A tryptophan on a helix of the tRNA threonylcarbamoyladenosine biosynthesis protein TsaE, from Oscillospiraceae, is the landmark of this site. Leucines and acidic residues surround it, and nearby a loop bearing a phenylalanine runs into a strand with backbone available for hydrogen bonding. The binder is a helical miniprotein of 67 residues. All structures and outcomes here are model predictions, and none has been tested by experiment.

The target sequence: MLRIETNSPEETRKAGKDFSKTLSPGAILALSGDLGCGKTEFVKGAADCFGGGDMVTSPTFALVNEYPGTVPVYHFDVYRLENPDPALCDWMDDYLFGDGICLIEWADNVRAVLPENTIWIYFKKDPARGENFREIIIC

The starting binder: SLLAVAARYEDEDLEIRNLAKNLRTVQRILAKVRAYEDPDPAQVAELEGDVAYLRRELRERIEAFEQ

The binder's second helix runs from the target's Met55 and Pro68, past the strand at Val64 to Glu66, to Trp91 and Leu88. Its third helix meets the target's Phe61 and Arg80. Each variant is made from the best design so far, the incumbent, and compared with it.

The first variant combines R17H and I29M. The binder's Arg17 forms a salt bridge with the target's Glu66, and its Ile29 rests on Trp91. Carrying both swaps, the binder is predicted to attach more firmly, and this becomes the incumbent. His17 hydrogen-bonds to Glu66, which the binder's Lys21 now also packs against, while Met29 just grazes the target's Leu63, Leu81, Leu88 and Trp91. A flexible methionine may suit that hydrophobic patch, but neither swap can be credited separately.

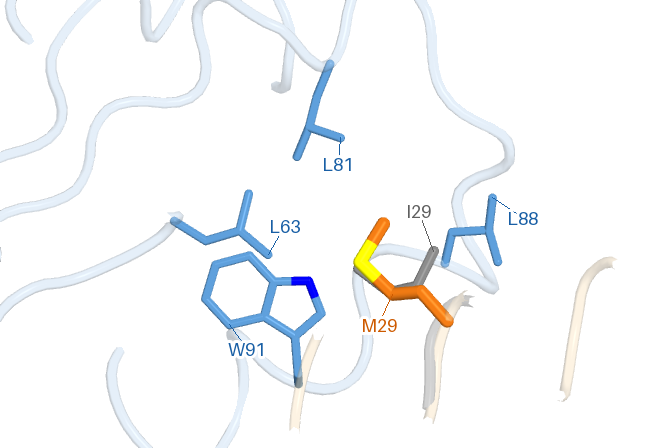
I29M beside the target's Leu63, Leu81, Leu88 and Trp91, with the old side chain gray, the new one orange and target residues blue. Throughout, dashed lines are the polar contacts of just the one model drawn; some don't hold up in repeat predictions, and the text doesn't count them.

Next is T25V, at a binder threonine that lies against the target's Trp91. One would expect this variant to bind more tightly than the incumbent, and it takes over. Valine keeps the contact, and the binder's Arg28 now packs on Trp91 and pairs with Asp94, though its Lys32 loses a hydrogen bond to the Ala87 backbone. Replacing a hydroxyl with a methyl preserves the shape and probably gives the indole a better nonpolar partner.

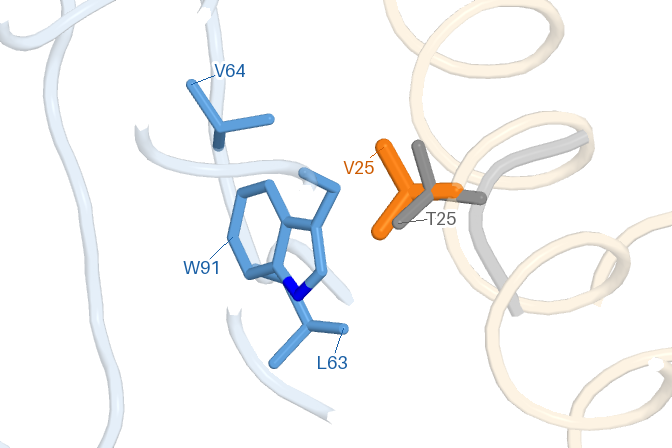
T25V with the target's Leu63, Val64 and Trp91.

K21R and N22S come together. The binder's Lys21 touches the target's Val64 and pairs with Glu66; its Asn22 packs on Ala62 and hydrogen-bonds to Asn65 and the backbone of Leu63 and Val64. The variant shows reduced binding in the prediction and is dropped. Arg21 keeps the lysine's contacts and adds Tyr95. Ser22 bonds to the Ala62 and Val64 backbone but misses Leu63 and Asn65, and the binder's Asp50 and Leu54 come away from Phe61. The shortened side chain at 22 is a plausible culprit, though this pair alone cannot establish that.

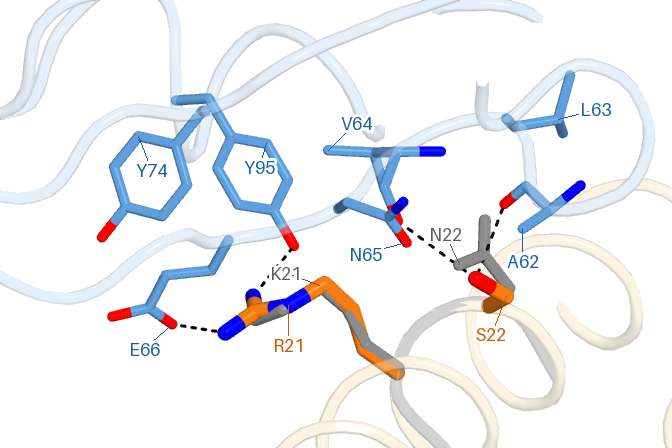
K21R and N22S with the target's Ala62 to Glu66, Tyr74 and Tyr95.

On the third helix, D50L replaces an aspartate that lies against the target's Phe61 and forms a salt bridge with Arg80. With this swap the binder is predicted to attach less firmly, so the aspartate stays. Leucine only brushes Phe61, and the bond between the binder's Asn22 and the target's Asn65 also disappears. It seems a charge pair has been given up with no useful packing in return.

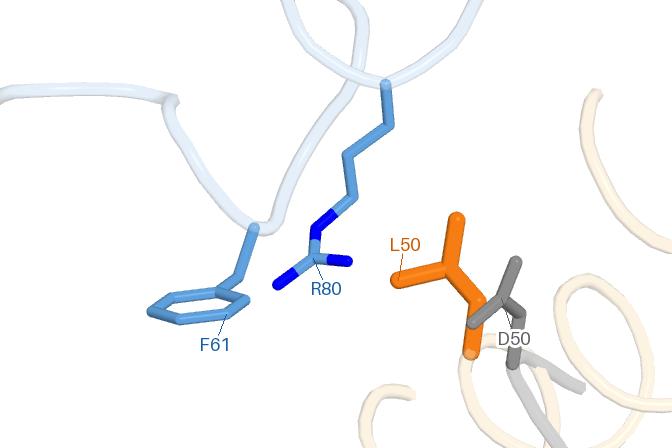
D50L with the target's Phe61 and Arg80.

Q43V changes a binder glutamine that makes only glancing contact with the target's Leu88. One would expect the variant to bind about as tightly, and the incumbent stands. Valine finds no lasting partner, and presumably there was little here to lose.

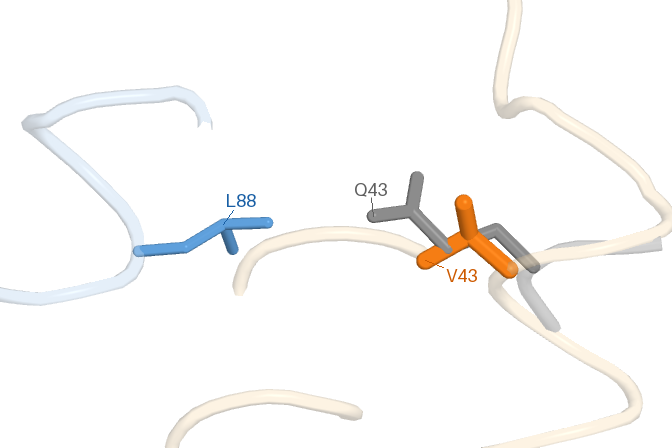
Q43V near the target's Leu88.

L54A trims a binder leucine that sits against the target's Phe61. Predicted binding is essentially unchanged, and the swap is not kept. Alanine still touches the ring, which suggests that the rest of the leucine adds little.

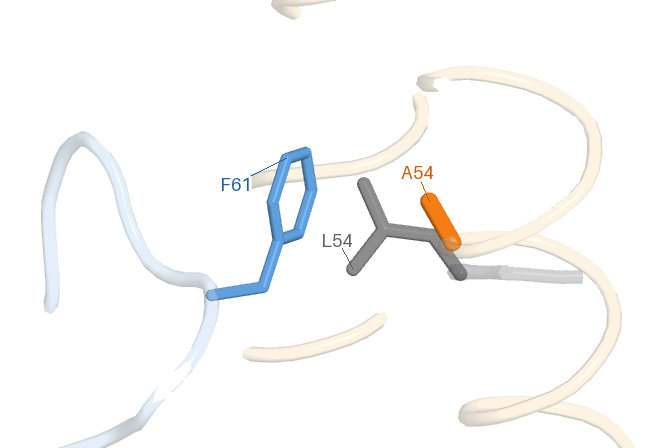
L54A with the target's Phe61.

L14V is paired with N22K. The binder's Leu14 covers the target's Met55 and Pro68, while Asn22 makes its hydrogen bonds to Leu63, Val64 and Asn65. Carrying these swaps, the binder is predicted to attach far less firmly, and both are discarded. Val14 retains the leucine's partners. Lys22 still reaches Ala62 and Asn65 but makes no backbone bonds. Unlike an amide, its amine cannot both donate and accept hydrogen bonds, a likely problem here, although Val14 may contribute to the loss.

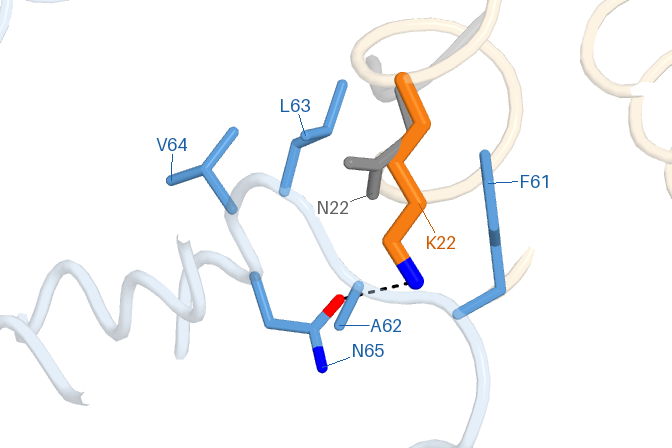
N22K with the target's Phe61 through Asn65.

K32R concerns a binder lysine that lies across the target's Ala87 and Leu88 and pairs with Asp90. One would expect much the same binding from this variant, so lysine remains. Arginine keeps Leu88 and the salt bridge while letting go of Ala87. Either positive side chain appears to serve.

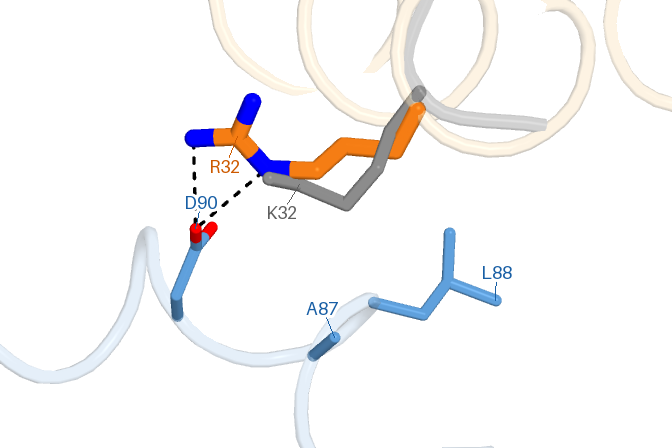
K32R with the target's Ala87, Leu88 and Asp90.

M29Q and Y36W are made together. In the incumbent, Met29 packs against the target's Trp91, and Tyr36, in a binder loop, hydrogen-bonds to Asp85. The variant shows greatly reduced binding in the model and is set aside. Gln29 leaves Trp91 for Leu88, touching it and bonding to its backbone, and the binder's Arg28 also loses its packing on Trp91. Trp36 lies against Asp85 and Leu88 without the hydrogen bond. Poorer coverage of the target's tryptophan could explain the drop, but so could the bulkier ring at 36.

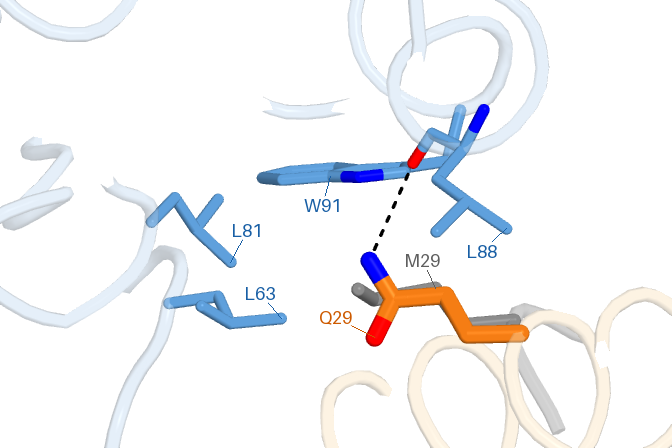
M29Q with the target's Leu63, Leu81, Leu88 and Trp91.

K21R now appears alone, replacing the lysine that touches the target's Val64 and pairs with Glu66. The binder is predicted to attach more firmly, and this variant is the new incumbent. Arginine preserves both interactions, and it also packs against and hydrogen-bonds to the target's Tyr95. Its longer reach and broad guanidinium group probably let it serve the acid and the tyrosine at once. This points to N22S as the liability in the earlier pair.

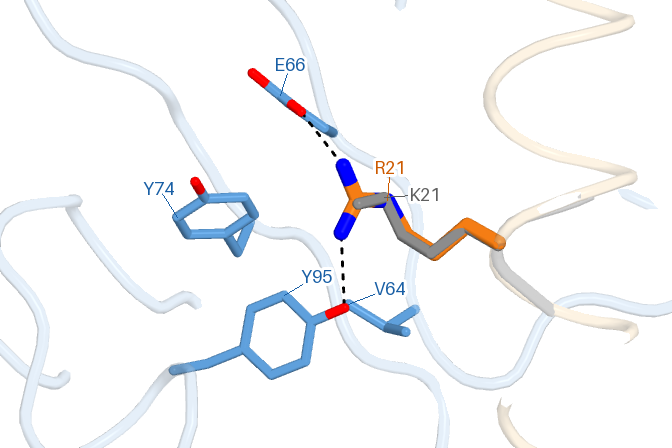
K21R with the target's Val64, Glu66, Tyr74 and Tyr95.

Y36D replaces the binder tyrosine that hydrogen-bonds to the target's Asp85. One would expect the variant to bind roughly as tightly as the incumbent, which keeps its place. Asp36 has no persistent contact with the target. The tyrosine's bond seems to be worth little, perhaps because water can replace it at the edge of the interface.

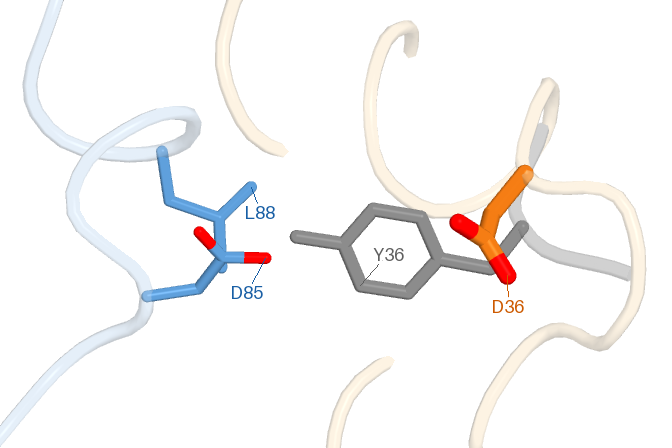
Y36D near the target's Asp85 and Leu88.

K32R returns, this time with Arg21 present, at the lysine touching the target's Ala87, Leu88 and Asp90. The variant shows about the same predicted binding and is not adopted. Arg32 now contacts only Asp90, keeping the salt bridge, while the binder's Arg21 loses its packing on Tyr95. The charge pair is common to both residues and may matter more than the exact packing.

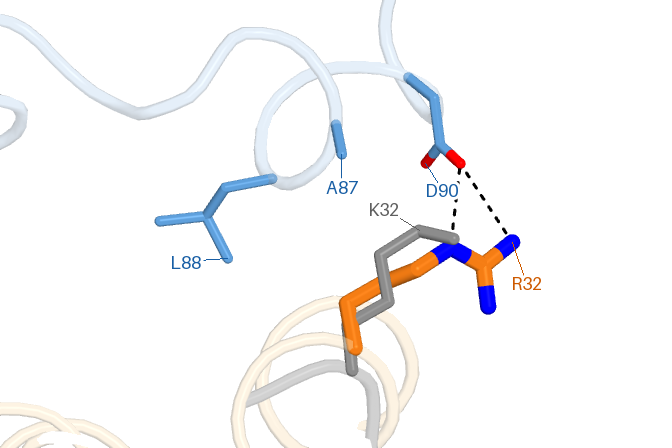
K32R in the Arg21 background, with the target's Ala87, Leu88 and Asp90.

M29W puts a large ring in place of the binder methionine, which now lies against the target's Leu88 and Trp91. With it, the binder is predicted to attach less firmly, and methionine is retained. Trp29 keeps both partners and adds Leu81, so the contacts do not explain the loss. A rigid indole may simply fit the space less comfortably than a flexible chain.

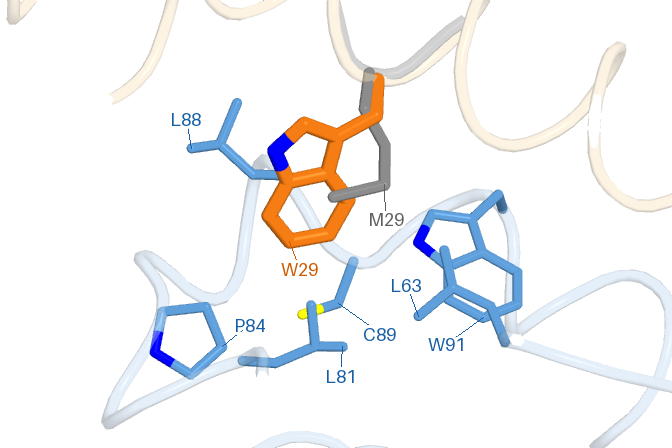
M29W with the target's Leu63, Leu81, Pro84, Leu88, Cys89 and Trp91.

N18H alters a binder asparagine that packs on the target's Asn65 and hydrogen-bonds to the backbone of Glu66. One would expect this variant to bind more weakly, and it goes no further. Histidine maintains both interactions and reaches Tyr67, but the binder's Leu14 loses Pro68. The ring may nudge this end of the helix out of its preferred position.

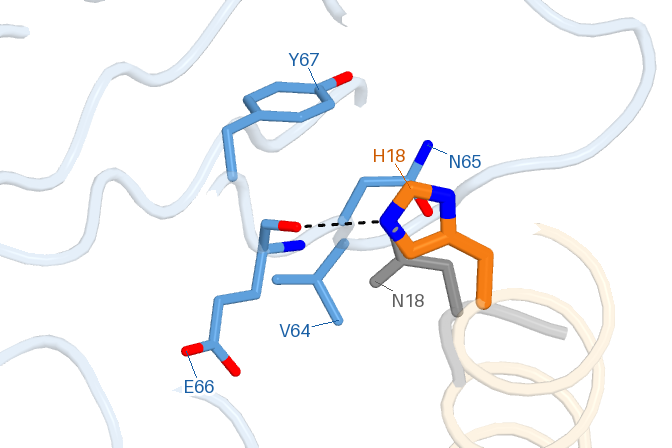
N18H with the target's Val64, Asn65, Glu66 and Tyr67.

L54S puts a small polar residue where the binder's leucine meets the target's Phe61. The variant shows little change in predicted binding, and the incumbent carries on. Serine makes no stable contact, and the binder's Val26 also loses touch with Phe61. Taken with the alanine result, this suggests that packing from position 54 is dispensable.

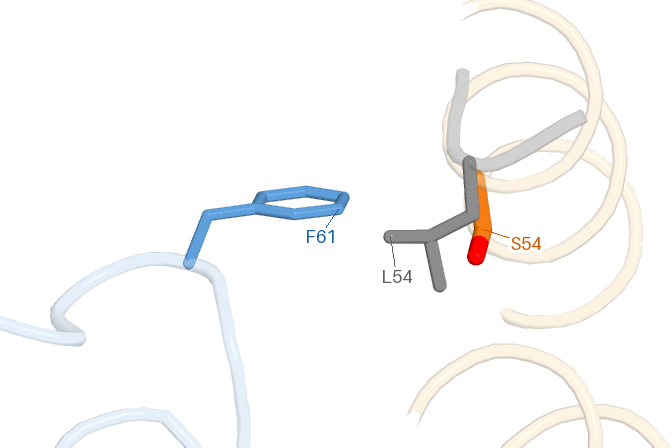
L54S near the target's Phe61.

M29Q is then made by itself, removing the methionine from the target's Leu88 and Trp91. Carrying it, the binder is predicted to attach less firmly, and the swap is rejected. Glutamine hydrogen-bonds to the Leu88 backbone but packs on neither residue. Although similar in length to methionine, it is probably too polar for this patch. The drop was larger alongside Y36W, hinting that Trp36 had its own cost, though the incumbent has changed since then.

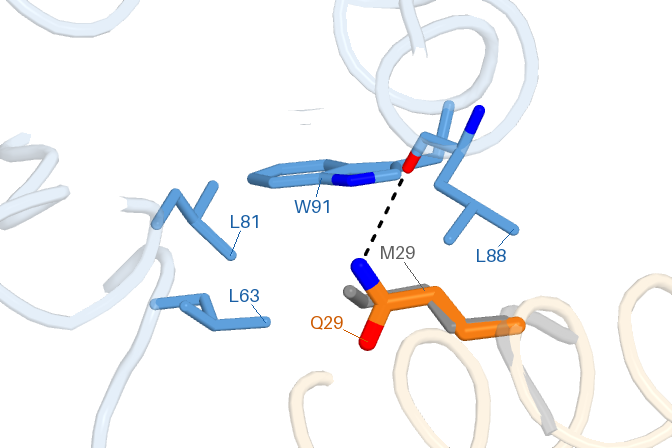
M29Q as a single swap, with the target's Leu63, Leu81, Leu88 and Trp91.

N22M replaces the binder asparagine that touches the target's Ala62 and hydrogen-bonds to Leu63, Val64 and Asn65. One would expect the variant to bind far more weakly, and asparagine stays. Methionine keeps the Ala62 contact and makes none of the hydrogen bonds, probably leaving the target's polar groups covered without partners. Serine and lysine each kept only part of this network, and their variants also fell behind.

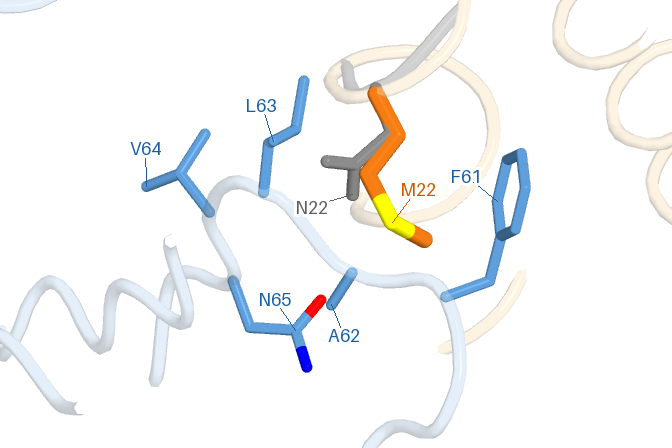
N22M with the target's Phe61 through Asn65.

The best design overall carries R17H, K21R, T25V and I29M. It is predicted to bind far better than the starting design, with a confidently modelled interface.

Its sequence: SLLAVAARYEDEDLEIHNLARNLRVVQRMLAKVRAYEDPDPAQVAELEGDVAYLRRELRERIEAFEQ

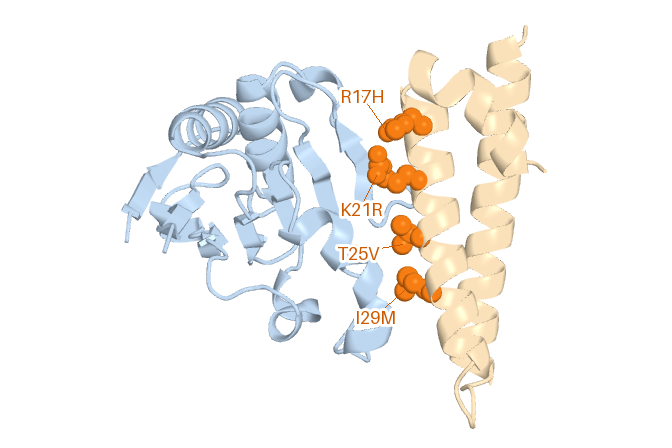
The whole final complex, with the target pale blue, the binder pale orange and the side chains that differ from the start as orange spheres.

What the predictions favor for this target is precise polar pairing along the strand and moderately sized hydrophobic residues at Trp91. The clearest preference is asparagine at binder position 22, bonding to the target's Asn65 and the backbone of Leu63 and Val64. Asparagine also does better than histidine at 18, and arginine better than lysine at 21, where it spans the target's Glu66 and Tyr95. Against the target's Trp91 and Leu88, the models favor valine at 25 and methionine at 29. Histidine at 17 is compatible with this arrangement, but its own contribution is unresolved.

Around that core, the favored design matches charges: the binder's Asp50 and Glu46 face the target's Arg80, its Arg28 meets Asp90 and Asp94, and either lysine or arginine at 32 pairs with Asp90. Binder positions 36, 43 and 54 tolerate the smaller residues tried there with little predicted effect. The predictions argue against breaking up the hydrogen bonds at 22, trading the acid at 50 for leucine, or putting a polar or bulky aromatic side chain at 29.